Tuning a minibinder against a MarR family regulator

The target, a MarR family DNA-binding transcriptional regulator from Actinomycetes, has this sequence: MLVTLGDNHLLVKGGRLPVVPSRSGPDRADRPDAQTYASSLAFLSSQIGARSAELFADRLSGLGMSPREFAVLSNLDNSRQPLNQQAIAEALGMHRNNVVALVDALEDKGWLRRHRASDDRRAFTLRPTAAGLRVLRRAHGIVADLDAVLAADLSDTQVTQLRNLLLDVAAHLGLAAGVHPHLAARRRR

The starting binder, 63 residues long, is: SEDELFDEFFDKFFDFLYKNIGKLTPEELTERAKKLMEEQLPDLDDEQRDFMEDQIKNKVSKQ

Co-folded model of the target and the binder:
Amino acid sequence: MLVTLGDNHLLVKGGRLPVVPSRSGPDRADRPDAQTYASSLAFLSSQIGARSAELFADRLSGLGMSPREFAVLSNLDNSRQPLNQQAIAEALGMHRNNVVALVDALEDKGWLRRHRASDDRRAFTLRPTAAGLRVLRRAHGIVADLDAVLAADLSDTQVTQLRNLLLDVAAHLGLAAGVHPHLAARRRR
Amino acid sequence: SEDELFDEFFDKFFDFLYKNIGKLTPEELTERAKKLMEEQLPDLDDEQRDFMEDQIKNKVSKQ
């Protein structure tokens, strides 16, 4: 069933349907059709994902935060148990040396602190500081603002539909909820 | 300093949370965390209070 947009009704086999108004926009006439390579779901998701990651990193830099620092702080904030550097490395699929450098940078910024276990002075867990929690709250605002940029031409209903479809696809592909695939890919075989 | 007081509160809050998650209801966790906040941080301004309560709510709701 094809519905032509505008204020006219398009006759389809079996009866008339109301014509849904077309979305007006400067790039509407340049939209690739659904059967070309440029409209492939794999190609579109790759392009949108790369652009989203670029925008995110750029906006986080305004807070003095890298995407990997955001991932460490977010993982600490979401944890139901104390985490050490090894647990962070495993959760994020990162090499141990890279985690050590990130933890040092975050501690130098005053955003996390090493907390010694009282019964093992060589064992450290990591905890966000109040300053780290404040900057993480601002970083979550950047995520919300970025969603508004990505969905600027979509209605609230369309945003909800898009989100649900993306969650369904992510679940089918075995992607971890709330973890960037780049950071988590090394944990899976 | 003020940041030292906040960090001390969060250390006690994390210790309390990790010991009691799965043992207390979210409502009981929230009530005790707010009591701890009032005892440890009696002089919060409105913005600081909103931040602290938001942190408590977020940590408790994640269980």

The site includes the target's Leu76 to Pro82, its strand residues Arg113, His115, Arg127 and Pro128, and the stretch from Thr129 into a helix carrying Ala130, Leu133, Arg134 and Arg137. The binder faces it with helices 1 and 3. Residues numbered up to 63 here are the binder's, and higher numbers are the target's.

All structures and binding effects are computed, not measured, and may be mistaken. Each trial mutates the current lead, initially the starting binder, and is compared with it.

Trial 1. What happens with Phe10Trp, Asp11Val and Ile21Val? In helix 1, Phe10 rests on the target's Ala130 and Leu133, and Asp11 forms salt bridges with Arg113 and Arg127. Ile21, in a loop, touches Arg80.

Prediction: Computed binding goes down sharply, and no reliable pose emerges. Lost charge pairing or a crowded tryptophan could be responsible, but the effects cannot be separated.

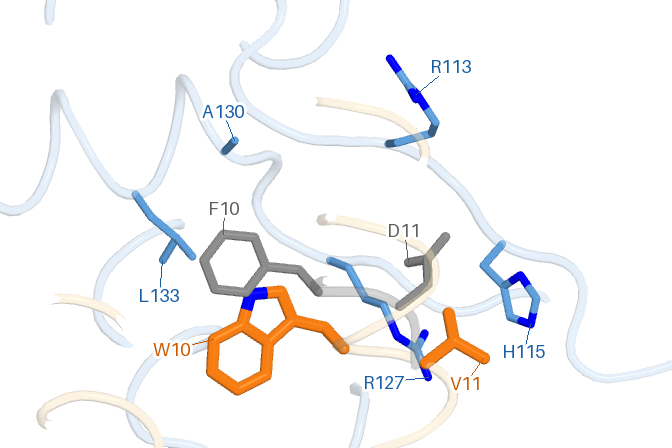
Asp11Val and Phe10Trp near Arg113, Arg127, Ala130 and Leu133, with old side chains gray, new ones orange and target residues blue. Each close-up shows one of several predicted models, with close polar atoms joined by dashes; the text follows the consensus of the predictions, so the two can differ.

Trial 2. How do Asp3Ser, Asp11Asn and Phe51Met fare? Asp3 in helix 1 pairs with the target's Arg134, and Asp11 with two other arginines. Phe51 in helix 3 lies against Leu133, Arg134 and Arg137.

Prediction: The predicted effect is strongly negative, leaving the binder's placement uncertain. Removing two acids opposite arginines is a plausible cause, as is losing the ring.

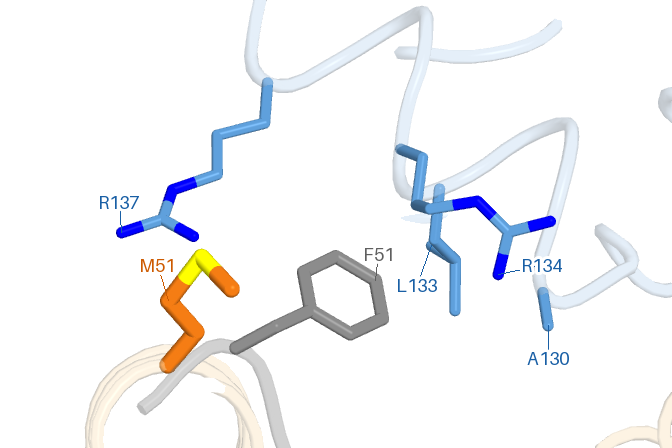
Phe51Met, overlaid on the earlier pose, near Leu133, Arg134 and Arg137.

Trial 3. What about Phe10Leu, Gln55Asn and Lys59Leu? Phe10 and helix 3's Gln55 both touch the target's Leu133, while Lys59, also in helix 3, hydrogen-bonds to the backbone of Asp77.

Prediction: The set is computed to be very unfavorable, with no dependable pose. Leucine cannot make lysine's side-chain hydrogen bond, which may be part of the cost.

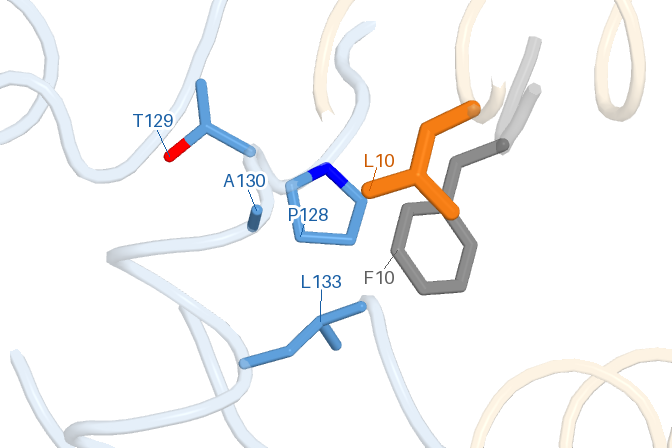
Phe10Leu beside Pro128, Ala130 and Leu133.

Trial 4. What follows from Tyr18Phe, Phe51Tyr and Gln55Lys? Tyr18 in helix 1 lies along the target's Arg80, Gln81 and Pro82, while Phe51 and Gln55 flank Leu133.

Prediction: Computed binding goes far down, and the complex cannot be modelled confidently. A hydroxyl and a positive charge may sit poorly by a leucine surrounded by arginines.

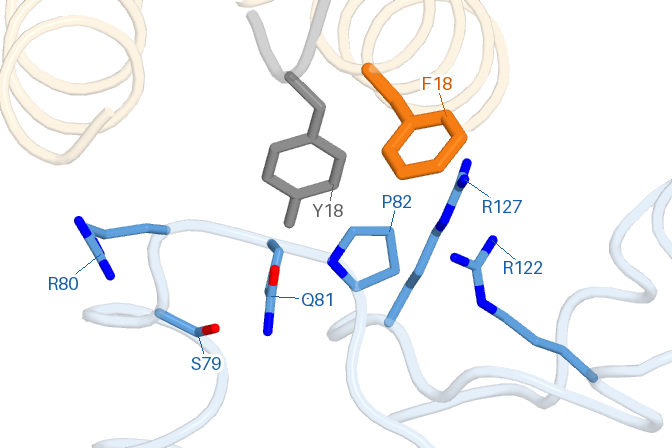
Tyr18Phe beside Arg80, Gln81 and Pro82.

Trial 5. Where do Phe6Thr, Asp7Glu and Ile21Asp take the design? In helix 1, Phe6 covers the target's Ala130, and Asp7 pairs with Arg113, touches Thr129 and hydrogen-bonds to Ala130's backbone. Ile21 leans on Arg80.

Prediction: The predicted effect is negative. Glu7 keeps the old contacts, but Thr6 only grazes Ala130, Asp21 trades packing for a hydrogen bond to Gln81, and Asp3 loses Arg134. Reduced nonpolar packing may contribute.

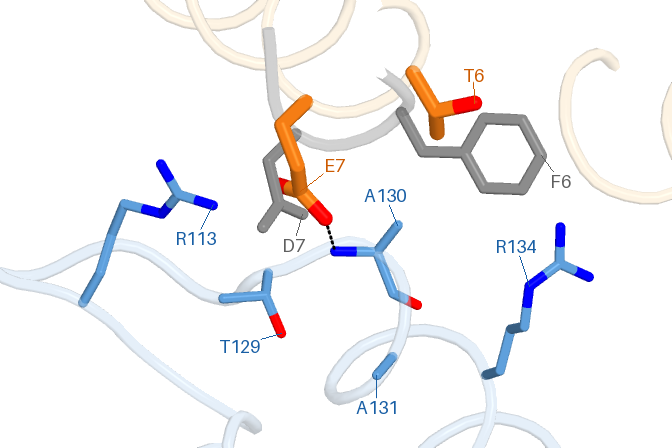
Asp7Glu and Phe6Thr near Arg113, Thr129 and Ala130.

Trial 6. What does Asp7Gln do alone? It replaces the acid that meets the target's Arg113, Thr129 and Ala130 with a longer, neutral amide.

Prediction: Computed binding goes down steeply. Gln7 holds Thr129 and Ala130 but lacks the salt bridge. Phe6 also leaves Ala130, and Asp11 loses a backbone hydrogen bond with Arg127, suggesting that the longer side chain unsettles helix 1.

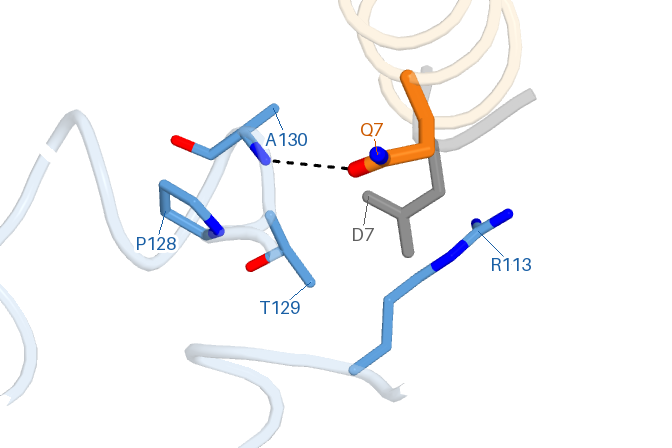
Asp7Gln beside Arg113, Thr129 and Ala130.

Trial 7. How does Phe14Tyr compare? This helix 1 ring sits against the target's Arg127 and Pro128, and the mutation adds a hydroxyl.

Prediction: The mutation is computed to be favorable, and the variant becomes the current lead. Tyr14 keeps the same partners, while Lys59 gains a hydrogen bond to Leu76's backbone and Gln63 settles against Arg80. The binder may seat better overall, though the contacts do not show how the hydroxyl helps.

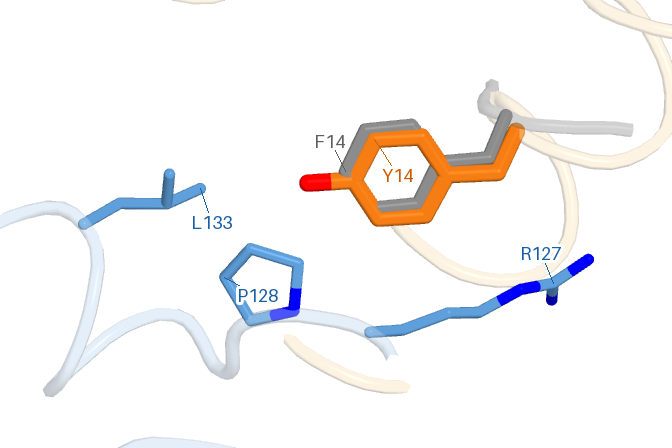
Phe14Tyr beside Arg127 and Pro128.

Trial 8. What comes of Lys62Thr? Near the end of helix 3, Lys62 forms a salt bridge with the target's Asp77 and both touches and hydrogen-bonds to Asn78.

Prediction: Computed binding is about unchanged, so Lys62 stays. Thr62 retains only the packing on Asn78, implying that these polar links add little, perhaps because water competes for them.

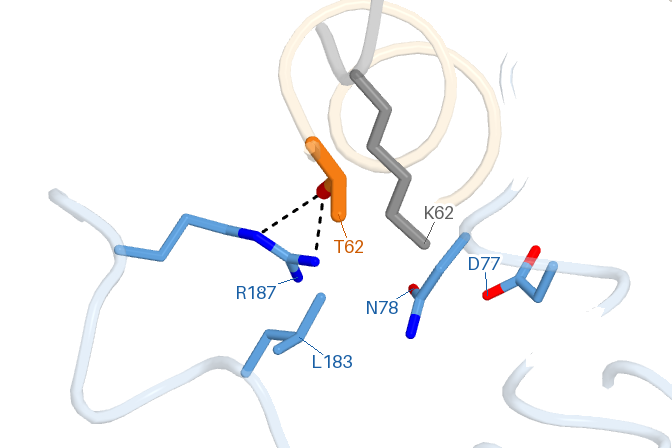
Lys62Thr beside Asp77 and Asn78.

Trial 9. What about Asp7Asn with Phe16Leu? Asp7 meets the target's Arg113, Thr129 and Ala130, whereas Phe16 in helix 1 has no lasting target contact.

Prediction: The predicted effect is neutral, and neither mutation is kept. Asn7 gives up the salt bridge but holds Thr129 and Ala130, and Leu16 stays off the interface. Set beside Gln7, this suggests that length matters more than charge here.

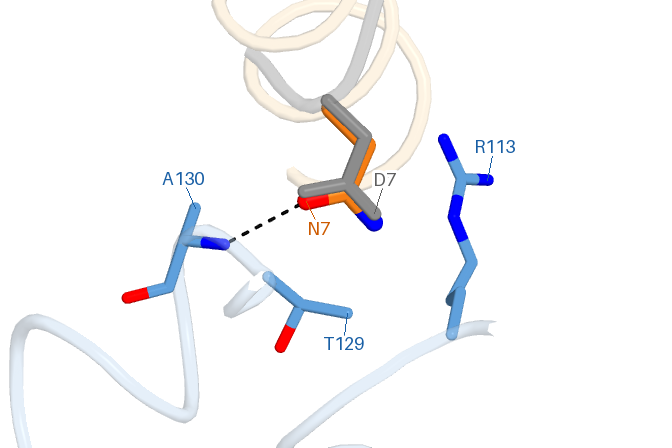
Asp7Asn beside Arg113, Thr129 and Ala130.

Trial 10. What happens with Asp11Ser and Tyr14Phe? Asp11 bridges the target's Arg113 and Arg127, and Tyr14 rests on Arg127 and Pro128.

Prediction: The pair is computed to be highly unfavorable. Phe14 packs as before, but Ser11 merely brushes His115 and Arg127. The missing salt bridges probably add to the cost of undoing the tyrosine.

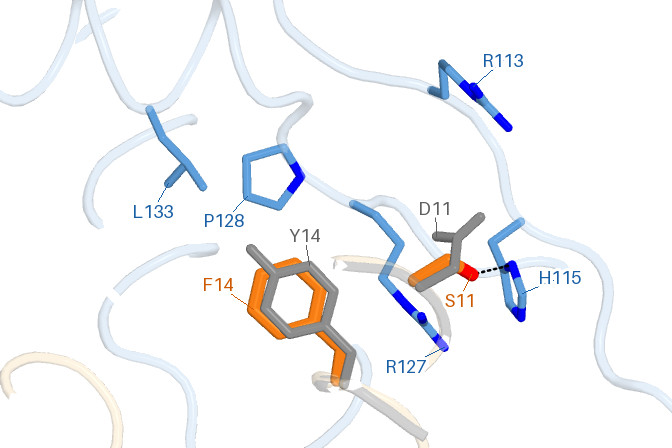
Tyr14Phe and Asp11Ser near Arg113, His115, Arg127 and Pro128.

Trial 11. How does Lys59Met fare? In the current lead, Lys59 hydrogen-bonds to the target's backbone at Leu76, Asp77 and Ser79.

Prediction: There is a large drop in computed binding. Met59 makes no lasting contact, and a new bond from Gln55 to Asp77 does not compensate. Lysine's ammonium group likely anchors helix 3 among backbone carbonyls, which methionine cannot do.

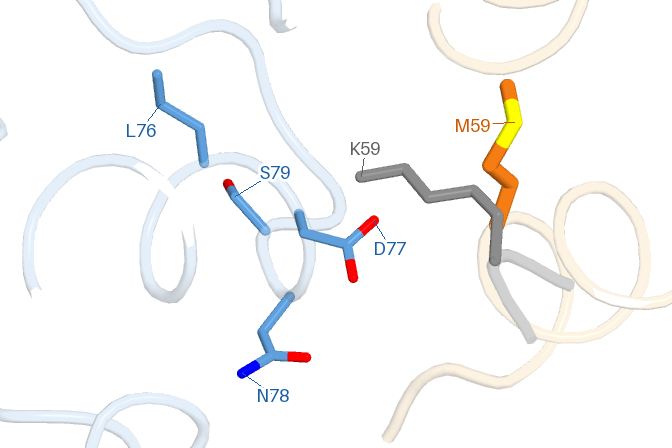
Lys59Met beside Leu76, Asp77 and Ser79.

Trial 12. What results from Phe51Met with Lys59Glu? Phe51 covers the target's Leu133, Arg134 and Arg137, and Lys59 reaches the backbone around Asp77.

Prediction: The predicted effect is severely negative, with no trustworthy pose. Glutamate would face carbonyl oxygens and an aspartate, a likely mismatch, while Met51's share is unknown.

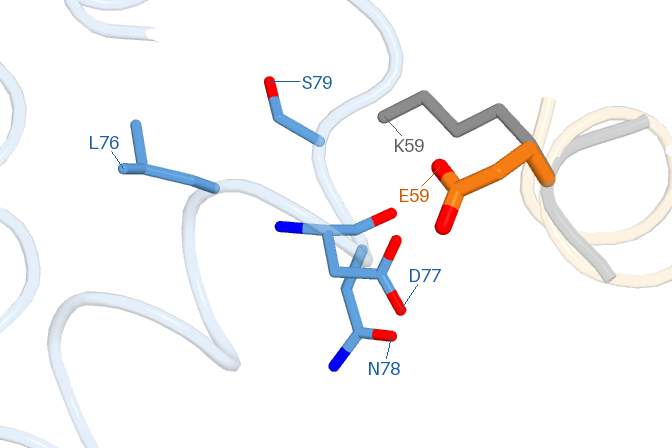
Lys59Glu, overlaid on the earlier pose, near Leu76, Asp77 and Ser79.

Trial 13. What do Asp3Glu, Asp7Asn and Gln63Leu do together? Asp3 starts out paired with the target's Arg134, Asp7 meets Arg113, Thr129 and Ala130, and the terminal Gln63 touches Arg80.

Prediction: Computed binding goes up, and all three enter the current lead. Glu3 pairs with Arg134 and also hydrogen-bonds to Ala131's backbone. Asn7 trades its salt bridge for packing on Arg113, and Leu63 lies against Arg80, adding a backbone hydrogen bond. Glutamate's reach and leucine's nonpolar surface may both help, but neither is tested alone.

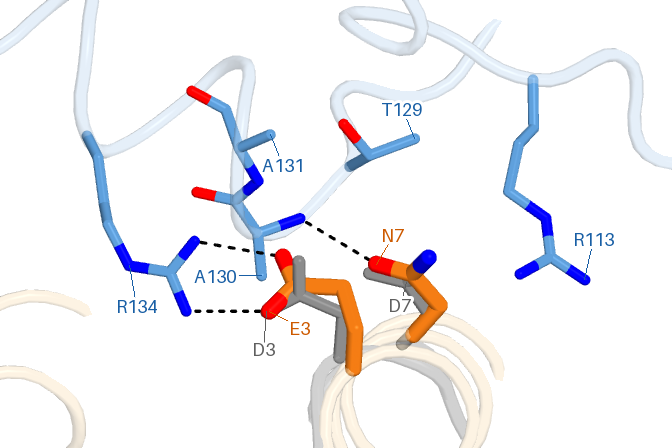
Asp7Asn and Asp3Glu near Arg113, Ala130, Ala131 and Arg134.

Trial 14. What is the effect of Glu3Tyr? It puts a ring where the acid engages the target's Ala131 and Arg134.

Prediction: This mutation is computed to be strongly unfavorable, and the pose becomes uncertain. The likely reason is that a bulky, neutral residue cannot replace the charge pairing.

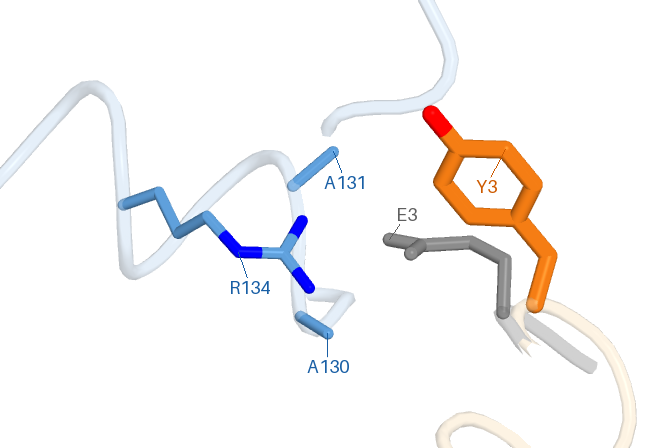
Glu3Tyr, overlaid on the earlier pose, near Ala131 and Arg134.

Trial 15. How do Phe10Val and Leu17Val compare? Phe10 sits on the target's Ala130 and Leu133, while Leu17 in helix 1 makes no regular contact.

Prediction: The predicted effect is positive, making this the current lead. Val10 touches Pro128 and Leu133, Val17 stays clear of the target, and Asp11 loses its salt bridge to Arg127. A compact residue may fit better at position 10, although Val17 could act through the binder's fold.

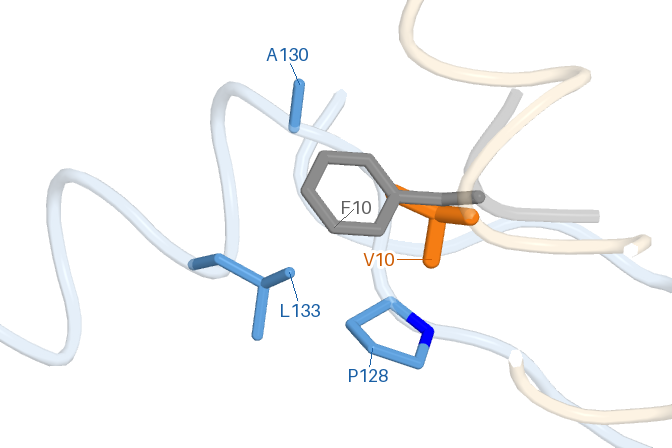
Phe10Val beside Pro128, Ala130 and Leu133.

Trial 16. What about Glu3Tyr with Lys59His? Glu3 holds the target's Ala131 and Arg134, and Lys59 the backbone of Leu76, Asp77 and Ser79.

Prediction: Computed binding goes down heavily, with no convincing placement. Tyr3 is already costly alone, so the shorter histidine's contribution is unclear.

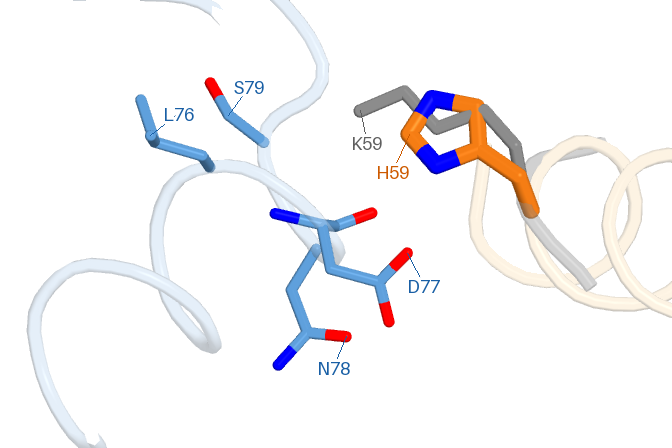
Lys59His, overlaid on the earlier pose, near Leu76, Asp77 and Ser79.

Trial 17. What follows from Tyr18Phe and Ile21Val? Tyr18 spans the target's Arg80, Gln81 and Pro82, and Ile21 touches Arg80.

Prediction: Computed binding holds roughly level, and the current lead stands. Phe18 keeps the same partners, while Val21 only skims Arg80. The hydroxyl and extra methyl seem dispensable, which points to the accompanying mutations in trials 1 and 4.

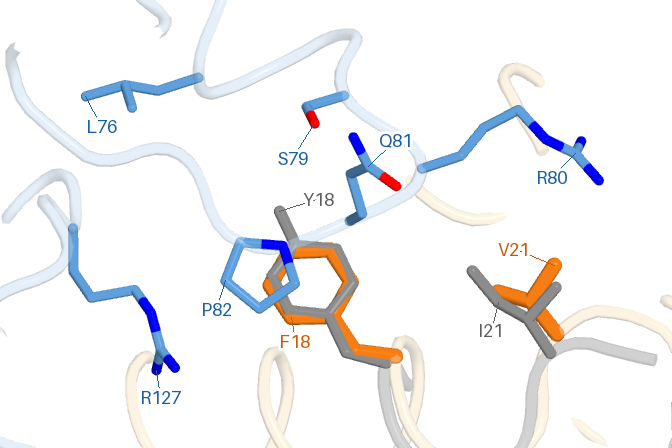
Tyr18Phe and Ile21Val near Arg80, Gln81 and Pro82.

The best design comes from trial 15 and carries Asp3Glu, Asp7Asn, Phe10Val, Phe14Tyr, Leu17Val and Gln63Leu. It has a confidently modelled interface and is predicted to bind far better than the start.

Its sequence is: SEEELFNEFVDKFYDFVYKNIGKLTPEELTERAKKLMEEQLPDLDDEQRDFMEDQIKNKVSKL

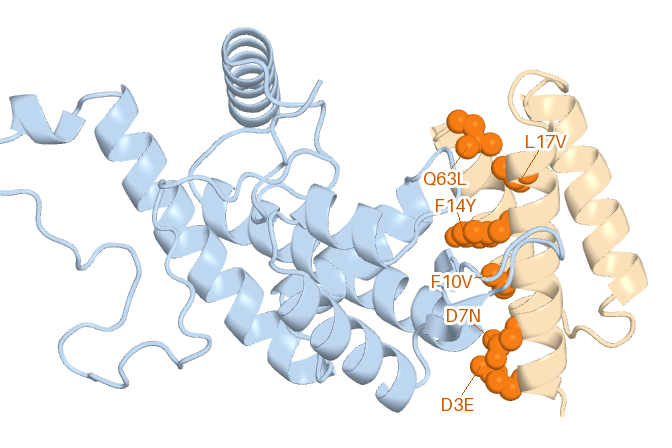
The final complex, with the target pale blue, the binder pale orange and side chains that differ from the start as orange spheres.

For this target, the predictions favor acids facing its arginines: binder Glu3 at Arg134, Glu4 and Asp11 at Arg113, Asp15 at Arg127 and Asp54 at Arg137. They also favor Lys59 against the backbone of Leu76, Asp77 and Ser79, and a short polar residue at position 7 beside Ala130.

For packing, they favor Tyr14 on Arg127 and Pro128 and a ring at position 18 along Arg80 to Pro82. Val10, Phe6, Phe51 and Leu63 complete the nonpolar contacts, though their support comes only from combined mutations. Positions 21 and 62 look more tolerant. The clearest things to avoid are tyrosine at position 3, glutamine at 7 and loss of Lys59, while replacing Asp11 or Phe51 also accompanies a large predicted loss in every combination tried.